# Designing a nanobody against a 4-fold beta flower domain-containing protein from Hymenobacter

Target sequence: MKTKVYRWNGQYFGFIYNDRLFDKNSKYLGWIDGGEVWQKNGHYLGEIVDECYILRRVNMAARAVRAVRATPAVPAVPAAPAARAARAARASTVDALDQY

Starting nanobody, numbered sequentially like the target: QVQLQESGGGLVQAGGSLRLSCAASGTTFPDYYLGWYRQAPGKERELVAGITPRGNTNYADSVKSRFTISRDNAKNTVYLQMNSLKPEDTAVYYCAALNLRYDTGIYWGQGTQVTVSS

Predicted starting complex, target first:
């Protein structure tokens, strides 16, 4: 139900619940649509990779801003999972979560 | 709107060092992923080093431990310290900036040539 999301370096970041992205303290950050993640300000954030990472492609044309979606109810803070191994850097992408 | 200007390239012998600088105008850096990329003739542009708004760095395997990226947000400048240079480091080096909060696409500098002689 809550899908854990990790930074590319393997650190636990937060979770996805009902197509909404939250940090580890249940702060709402944005929504998921068709494997794409959009920030609560309506700007594109990145793509879901391997179900639990969010990467921004560096060579992608800017995406048009989208209408802001309604803020969801705050979900219960889930138990934090163990960290994962760091992933090797990719030339064409950056960890979209590194702004948070 | 955003302009990036690289400097510090040149000719250096293998084993030598160079420091690249990239100054921004038309914006300030705090929300930007900043990167150095390079392109050798006939090859694709590749990531060399990146630094995130939080200060996390990443490096291409080929330059790890030899190159260091840093940023000075007060000066709107990103740096690449290149040590132990090799002939295969020869390329045009490009500064890049990508705003992670407000997607405007990536901005590129004009490039600076680095040539490492054997």
């Amino acid at each position: 139900m809550k899908t854990k999301v990790y930074r590319w370096n393997g650190q636990y970041f937060g979770f996805i619940y009902n197509d909404r992205l939250f940090d580890k303290n249940s702060k709402y950050l944005g929504w998921i649509d068709g494997g794409e993640v959009w920030q609560k300000n309506g700007h594109y954030l990145g793509e879901i990779v391997d179900e639990c990472y969010i990467l921004r492609r560096v060579n992608m044309a800017a995406r048009a801003v989208r209408a802001v979606r309604a803020t969801p109810a705050v979900p219960a803070v889930p138990a934090a999972p163990a960290a994962r191994a760091a992933r090797a850097a990719r030339a064409s992408t950056v960890d979209a979560l590194d702004q948070y | 709107q955003v302009q990036l200007q690289e400097s510090g390239g040149g000719l250096v012998q293998a084993g030598g060092s160079l420091r690249l600088s990239c100054a921004a105008s038309g914006t300030t850096f705090p929300d930007y992923y900043l990167g150095w990329y390079r392109q050798a003739p006939g090859k694709e542009r590749e990531l060399v080093a990146g630094i995130t708004p939080r200060g996390n760095t990443n490096y291409a395997d080929s330059v790890k431990s030899r190159f260091t990226i840093s940023r000075d947000n007060a000066k709107n400048t990103v740096y690449l310290q290149m040590n132990s240079l090799k002939p295969e480091d020869t390329a045009v080096y490009y500064c890049a900036a990508l705003n992670l909060r407000y997607d405007t696409g990536i901005y590129w500098g004009q490039g600076t040539q680095v040539t490492v002689s054997s």

Every structure and outcome here is a prediction, and none is a measurement.

## R101Y

How does R101Y alter the interaction with the target? The predicted interaction is diminished relative to the parent, meaning the best design so far.

This CDR3 position hydrogen-bonds to target Q39 and N41 through its backbone. Tyrosine keeps those bonds and adds packing on both residues and on target Q99. However, binder L100 loses a backbone bond to target R56, and binder L47 and N58 leave target A91 and A89. Losing the positive charge may also matter.

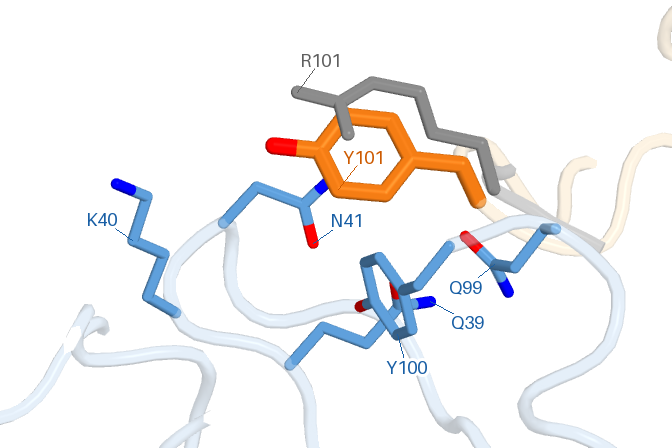
R101Y near target Q39, N41 and Q99, with the old side chain gray, the new one orange and target residues blue. These views use one predicted model apiece and draw its polar contacts as dashes; the discussion ignores those that don't recur across predictions.

## D103Y

Is binding preserved with D103Y? No, predicted binding falls sharply.

In CDR3, D103 forms a salt bridge with target R56, hydrogen-bonds to target H43 and the R63 backbone, and packs on target Y44 and A62. Tyrosine gives up the bridge and both bonds, instead packing on target R56 and M60 through A62 and bonding to the M60 backbone. Packing seems a poor substitute for the charge pair.

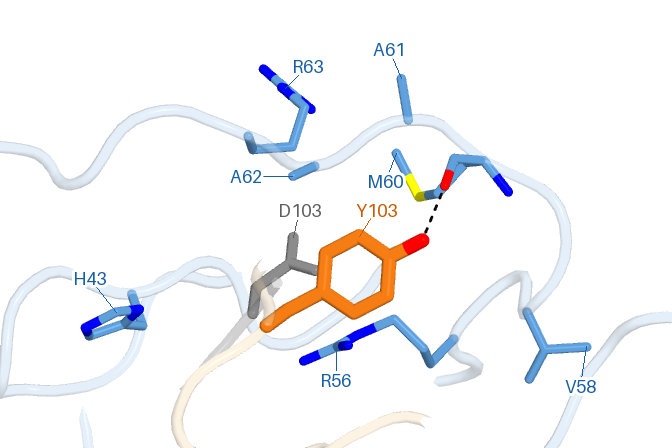
D103Y among target H43, R56, M60, A62 and R63.

## R101L

Is there any binding benefit from R101L? None; it is a predicted liability.

Leucine keeps the backbone bonds and packs on target Q99, while binder Y37 gains a bond to the target V58 backbone. Yet the same three contacts vanish as with tyrosine. The position may prefer a long, charged side chain.

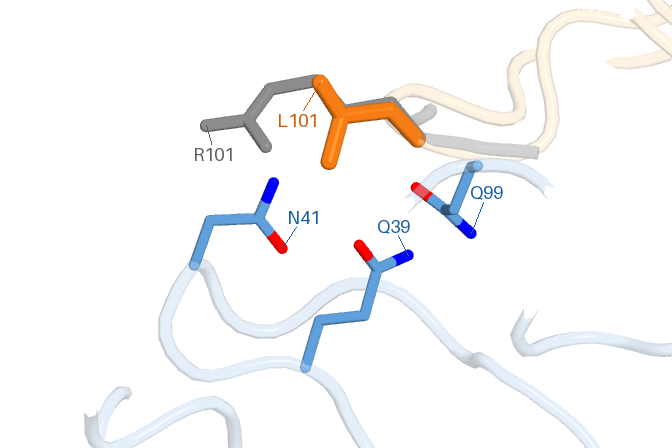
R101L beside target Q39, N41 and Q99.

## L98A

Would L98A be preferred over the parent? No, the parent is expected to bind far better.

Binder L98, in CDR3, rests against target V58, which alanine hardly reaches. New packing between binder P53 and target D98 does not compensate. Leucine probably fills nonpolar space or supports the loop's shape.

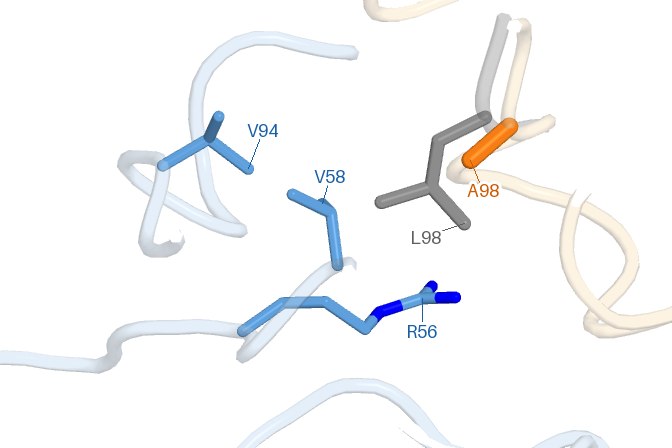
L98A with target R56, V58 and V94.

## Y102L

Is the binder weaker or stronger with Y102L? Much weaker, by prediction.

Both side chains at this CDR3 position lie against target H43. Binder L98 gains packing on target R56, but binder L100 and R101 lose backbone bonds to target R56 and N41, and binder N58 leaves target A89. A branched, wholly nonpolar side chain may unsettle the loop here.

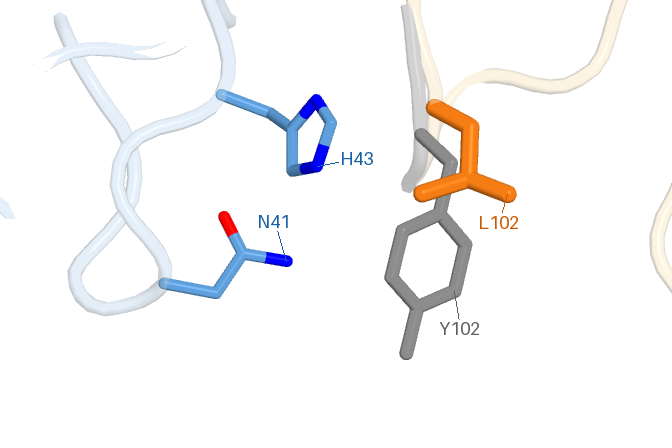
Y102L next to target N41 and H43.

## G105K

Is binding gained or reduced with G105K? Modelled binding is reduced.

This CDR3 glycine grazes target M60 and A62, and lysine only brushes A62. Binder L98, L100 and N58 lose contacts with target V58, R56 and A89, respectively. The loop may rely on glycine's flexibility.

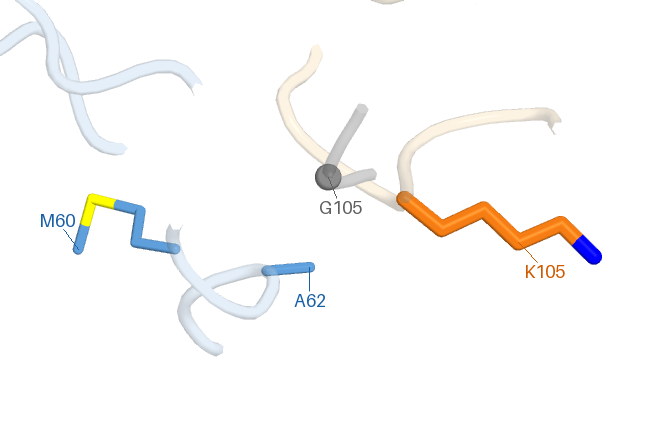
G105K near target M60 and A62.

## D103V

What does D103V do to the interaction? It greatly diminishes it in the model.

Valine keeps the backbone bond to target H43 and packs on target R56, but loses the salt bridge, the bond to target R63 and the packing on target Y44 and A62. Contacts also shift elsewhere, with binder I106 leaving target V58. A second neutral replacement suggests that the negative charge matters.

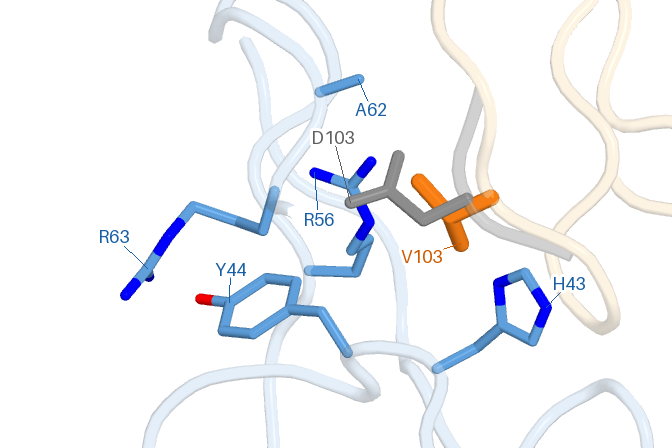
D103V among target H43, Y44, R56, A62 and R63.

## T52R

Does binding survive T52R? Predicted binding is heavily reduced.

Binder T52, in CDR2, sits against target D98. Arginine could in principle pair with that acid, but no reliable bound arrangement emerges, so its contacts are unknown. It may be too bulky, or repelled by nearby target R7.

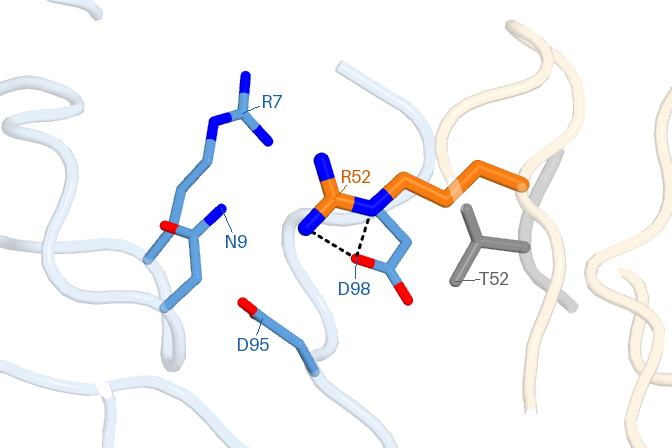
T52R with target R7, D95 and D98.

## L98Y

Does L98Y bring any binding benefit? No, it is a large predicted liability.

The parent's leucine contacts target V58, whereas the tyrosine complex is too uncertain to interpret. With both smaller and larger replacements faring badly, this position seems sensitive to size and shape.

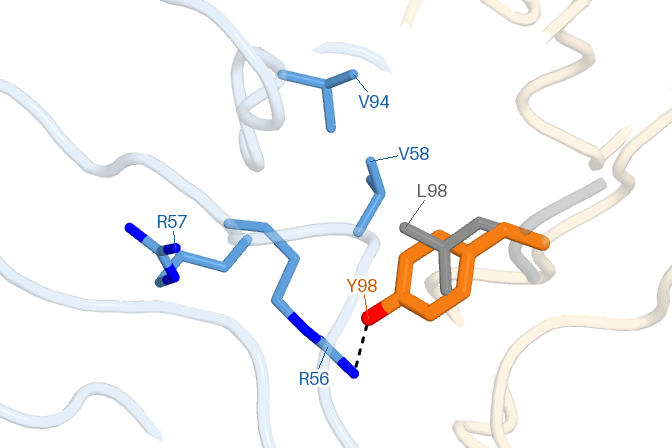
L98Y near target R56, V58 and V94.

## Y33F

Is Y33F preferable to the parent for engaging the target? Yes, it is predicted to bind better and becomes the parent.

In CDR1, Y33 packs on target V94. Phenylalanine reaches both V94 and V58, and removing the hydroxyl plausibly suits these nonpolar valines. Binder Y37 gains a bond to the target V58 backbone, and binder T52 and R54 gain packing on target V94 and R7. The three contacts lost with R101Y disappear here too, so their loss alone cannot explain the earlier setbacks.

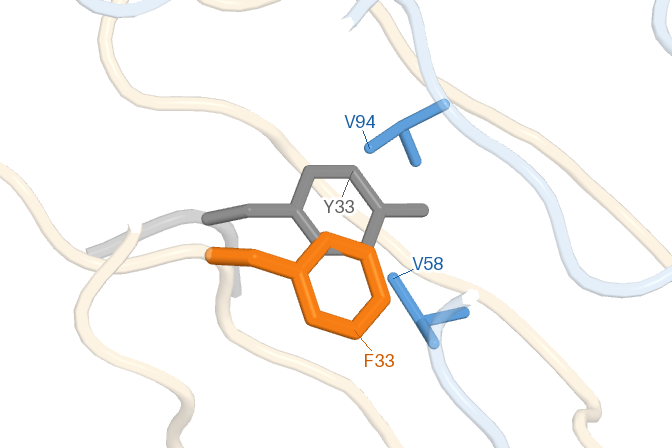
Y33F beside target V58 and V94.

## T52S

Does T52S make the binder weaker or stronger? Weaker, the model predicts.

In this parent, threonine packs on target V94 and D98 and hydrogen-bonds to D98. Serine keeps only the D98 packing, and binder N56 stops packing on D98 as well. Without the methyl group, the hydroxyl may be poorly positioned.

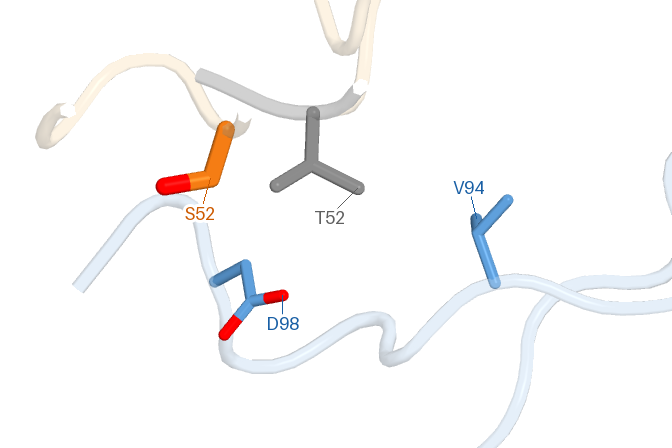
T52S with target V94 and D98.

## R101K

Does R101K gain or lose binding? Neither; predicted binding is about the same, and the parent stays.

Lysine retains the backbone bonds to target Q39 and N41. Unlike tyrosine and leucine, it also retains the charge, which suggests a preference for a flexible, basic residue, although no salt bridge accounts for it.

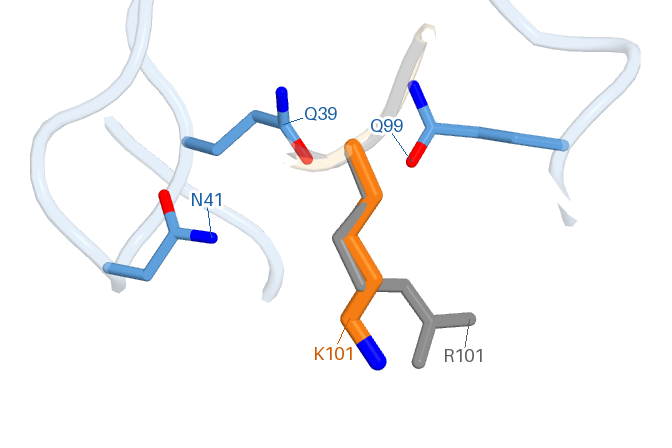
R101K near target Q39, N41 and Q99.

## T52G

How does T52G affect the interaction? The predicted interaction is roughly unaltered, so threonine stays.

Glycine gives up target V94 and scarcely meets target D98. The gains that binder F33, Y37 and R54 made with Y33F vanish, but binder N99 and L100 regain backbone bonds to target R56, and binder L47 returns to target A91. This rearrangement, unseen with serine, may offset the missing side chain.

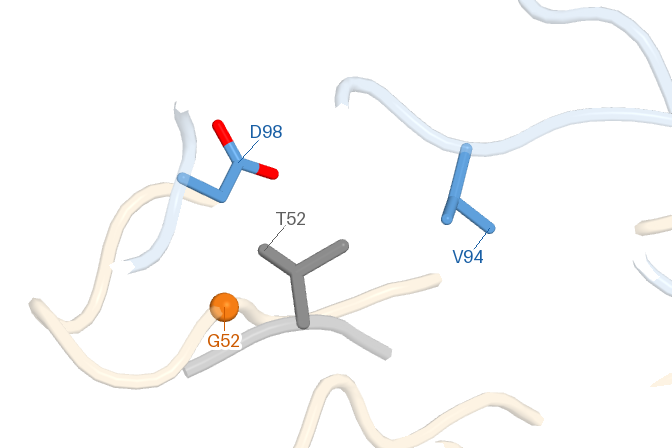
T52G beside target V94 and D98.

## N58Q

Is binding preserved with N58Q? No, it is expected to drop.

Binder N58, in CDR2, now hydrogen-bonds to the backbones of target R90 and T93. Glutamine keeps only the T93 bond. Its extra methylene probably pushes the amide too far to bridge both.

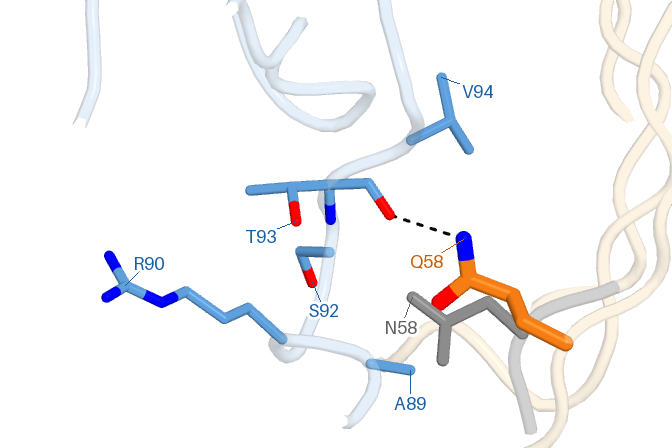
N58Q near target R90, S92 and T93.

## I106L

Is there a binding benefit from I106L? Yes, a predicted benefit, and this design becomes the parent.

At this CDR3 position, isoleucine only skims target V58, N59 and M60, and leucine skims V58 and M60. Binder N56 and L98 lose packing on target D98 and V58, and binder D103 loses its bond to target R63. The contacts do not explain the gain.

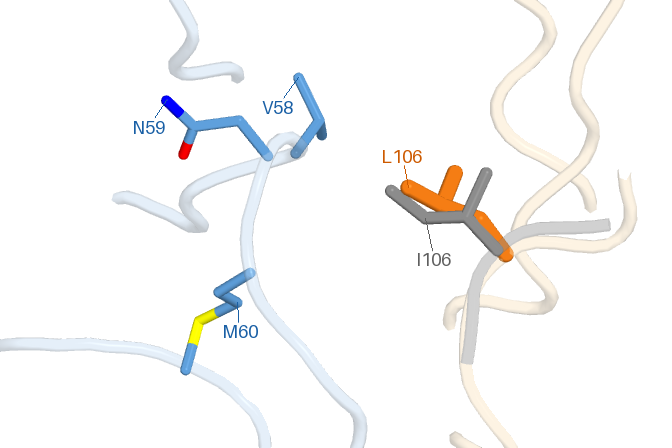
I106L with target V58, N59 and M60.

## Y102K

Would Y102K be preferred over the parent? No, neither is predicted to bind better, and tyrosine stays.

Lysine still lies against target H43, although binder D103 loses its backbone bond to that histidine. An aromatic ring appears unnecessary here.

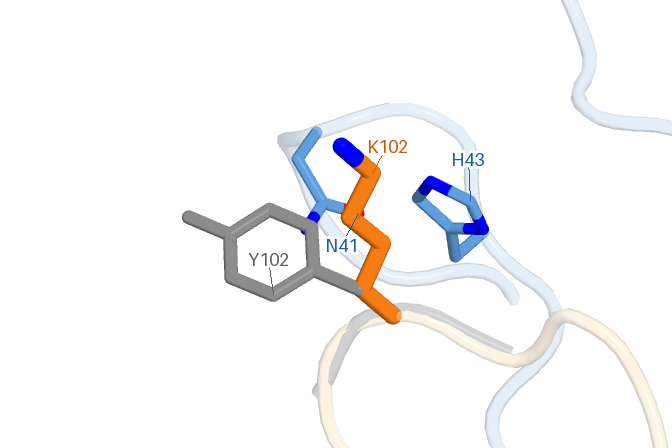
Y102K beside target N41 and H43.

## Y102N

Is binding weaker or stronger with Y102N? Neither, by prediction, so the parent stands.

Asparagine keeps the packing on target H43 and adds a hydrogen bond to target N41, with no net gain. Tyrosine, lysine and asparagine all carry a polar group, which may separate them from leucine, though leucine was tried in an earlier parent.

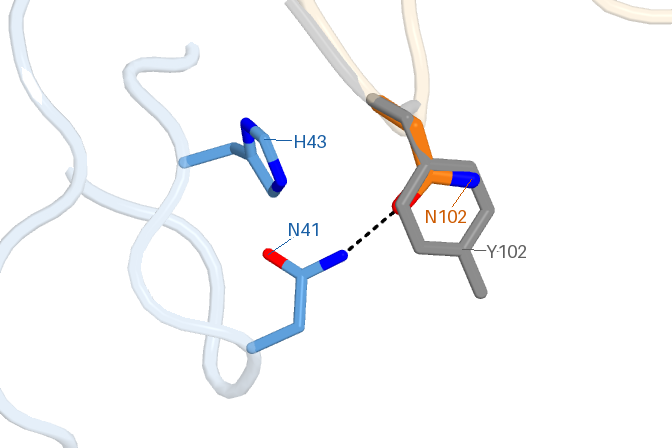
Y102N near target N41 and H43.

## D103E

Is binding gained or reduced with D103E? Computed binding is reduced.

Glutamate keeps the salt bridge to target R56, the backbone bond to target H43 and the packing on target A62, so the contacts reveal no cause. The penalty is smaller than for the neutral replacements, suggesting that charge matters most and the shorter acid fits better.

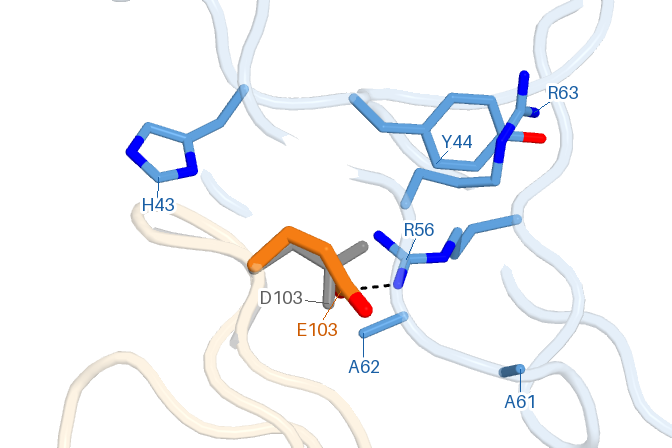
D103E among target H43, R56 and A62.

## The resulting nanobody

The best design carries Y33F and I106L. It is predicted to bind far better than the starting nanobody, with a confidently modelled interface.

Final sequence: QVQLQESGGGLVQAGGSLRLSCAASGTTFPDYFLGWYRQAPGKERELVAGITPRGNTNYADSVKSRFTISRDNAKNTVYLQMNSLKPEDTAVYYCAALNLRYDTGLYWGQGTQVTVSS

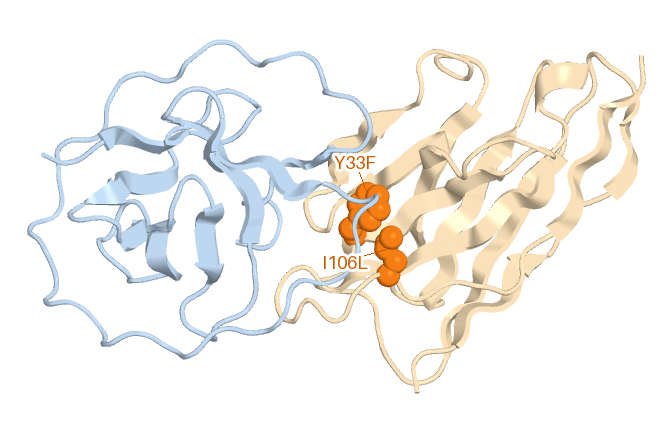
The final complex, with the target pale blue, the binder pale orange and the side chains that differ from the start as orange spheres.

## What this target wants

In CDR3, the predictions favor aspartate at binder 103, paired with target R56, and a backbone from binder 100 to 103 that hydrogen-bonds to target Q39, Q99, N41 and H43. They favor a basic residue at binder 101, a polar group at 102, glycine at 105, and leucine at 98 and 106.

Elsewhere, they favor phenylalanine at binder 33, against target V58 and V94, and asparagine at binder 58, bridging the target R90 and T93 backbones. Threonine at binder 52 meets target V94 and D98, though glycine does about as well. Binder Y37, R54 and N56 also contribute contacts but were never varied.

The predictions disfavor neutralizing or lengthening binder D103, resizing L98, lengthening N58, and placing arginine or serine at 52, tyrosine or leucine at 101, leucine at 102 or lysine at 105.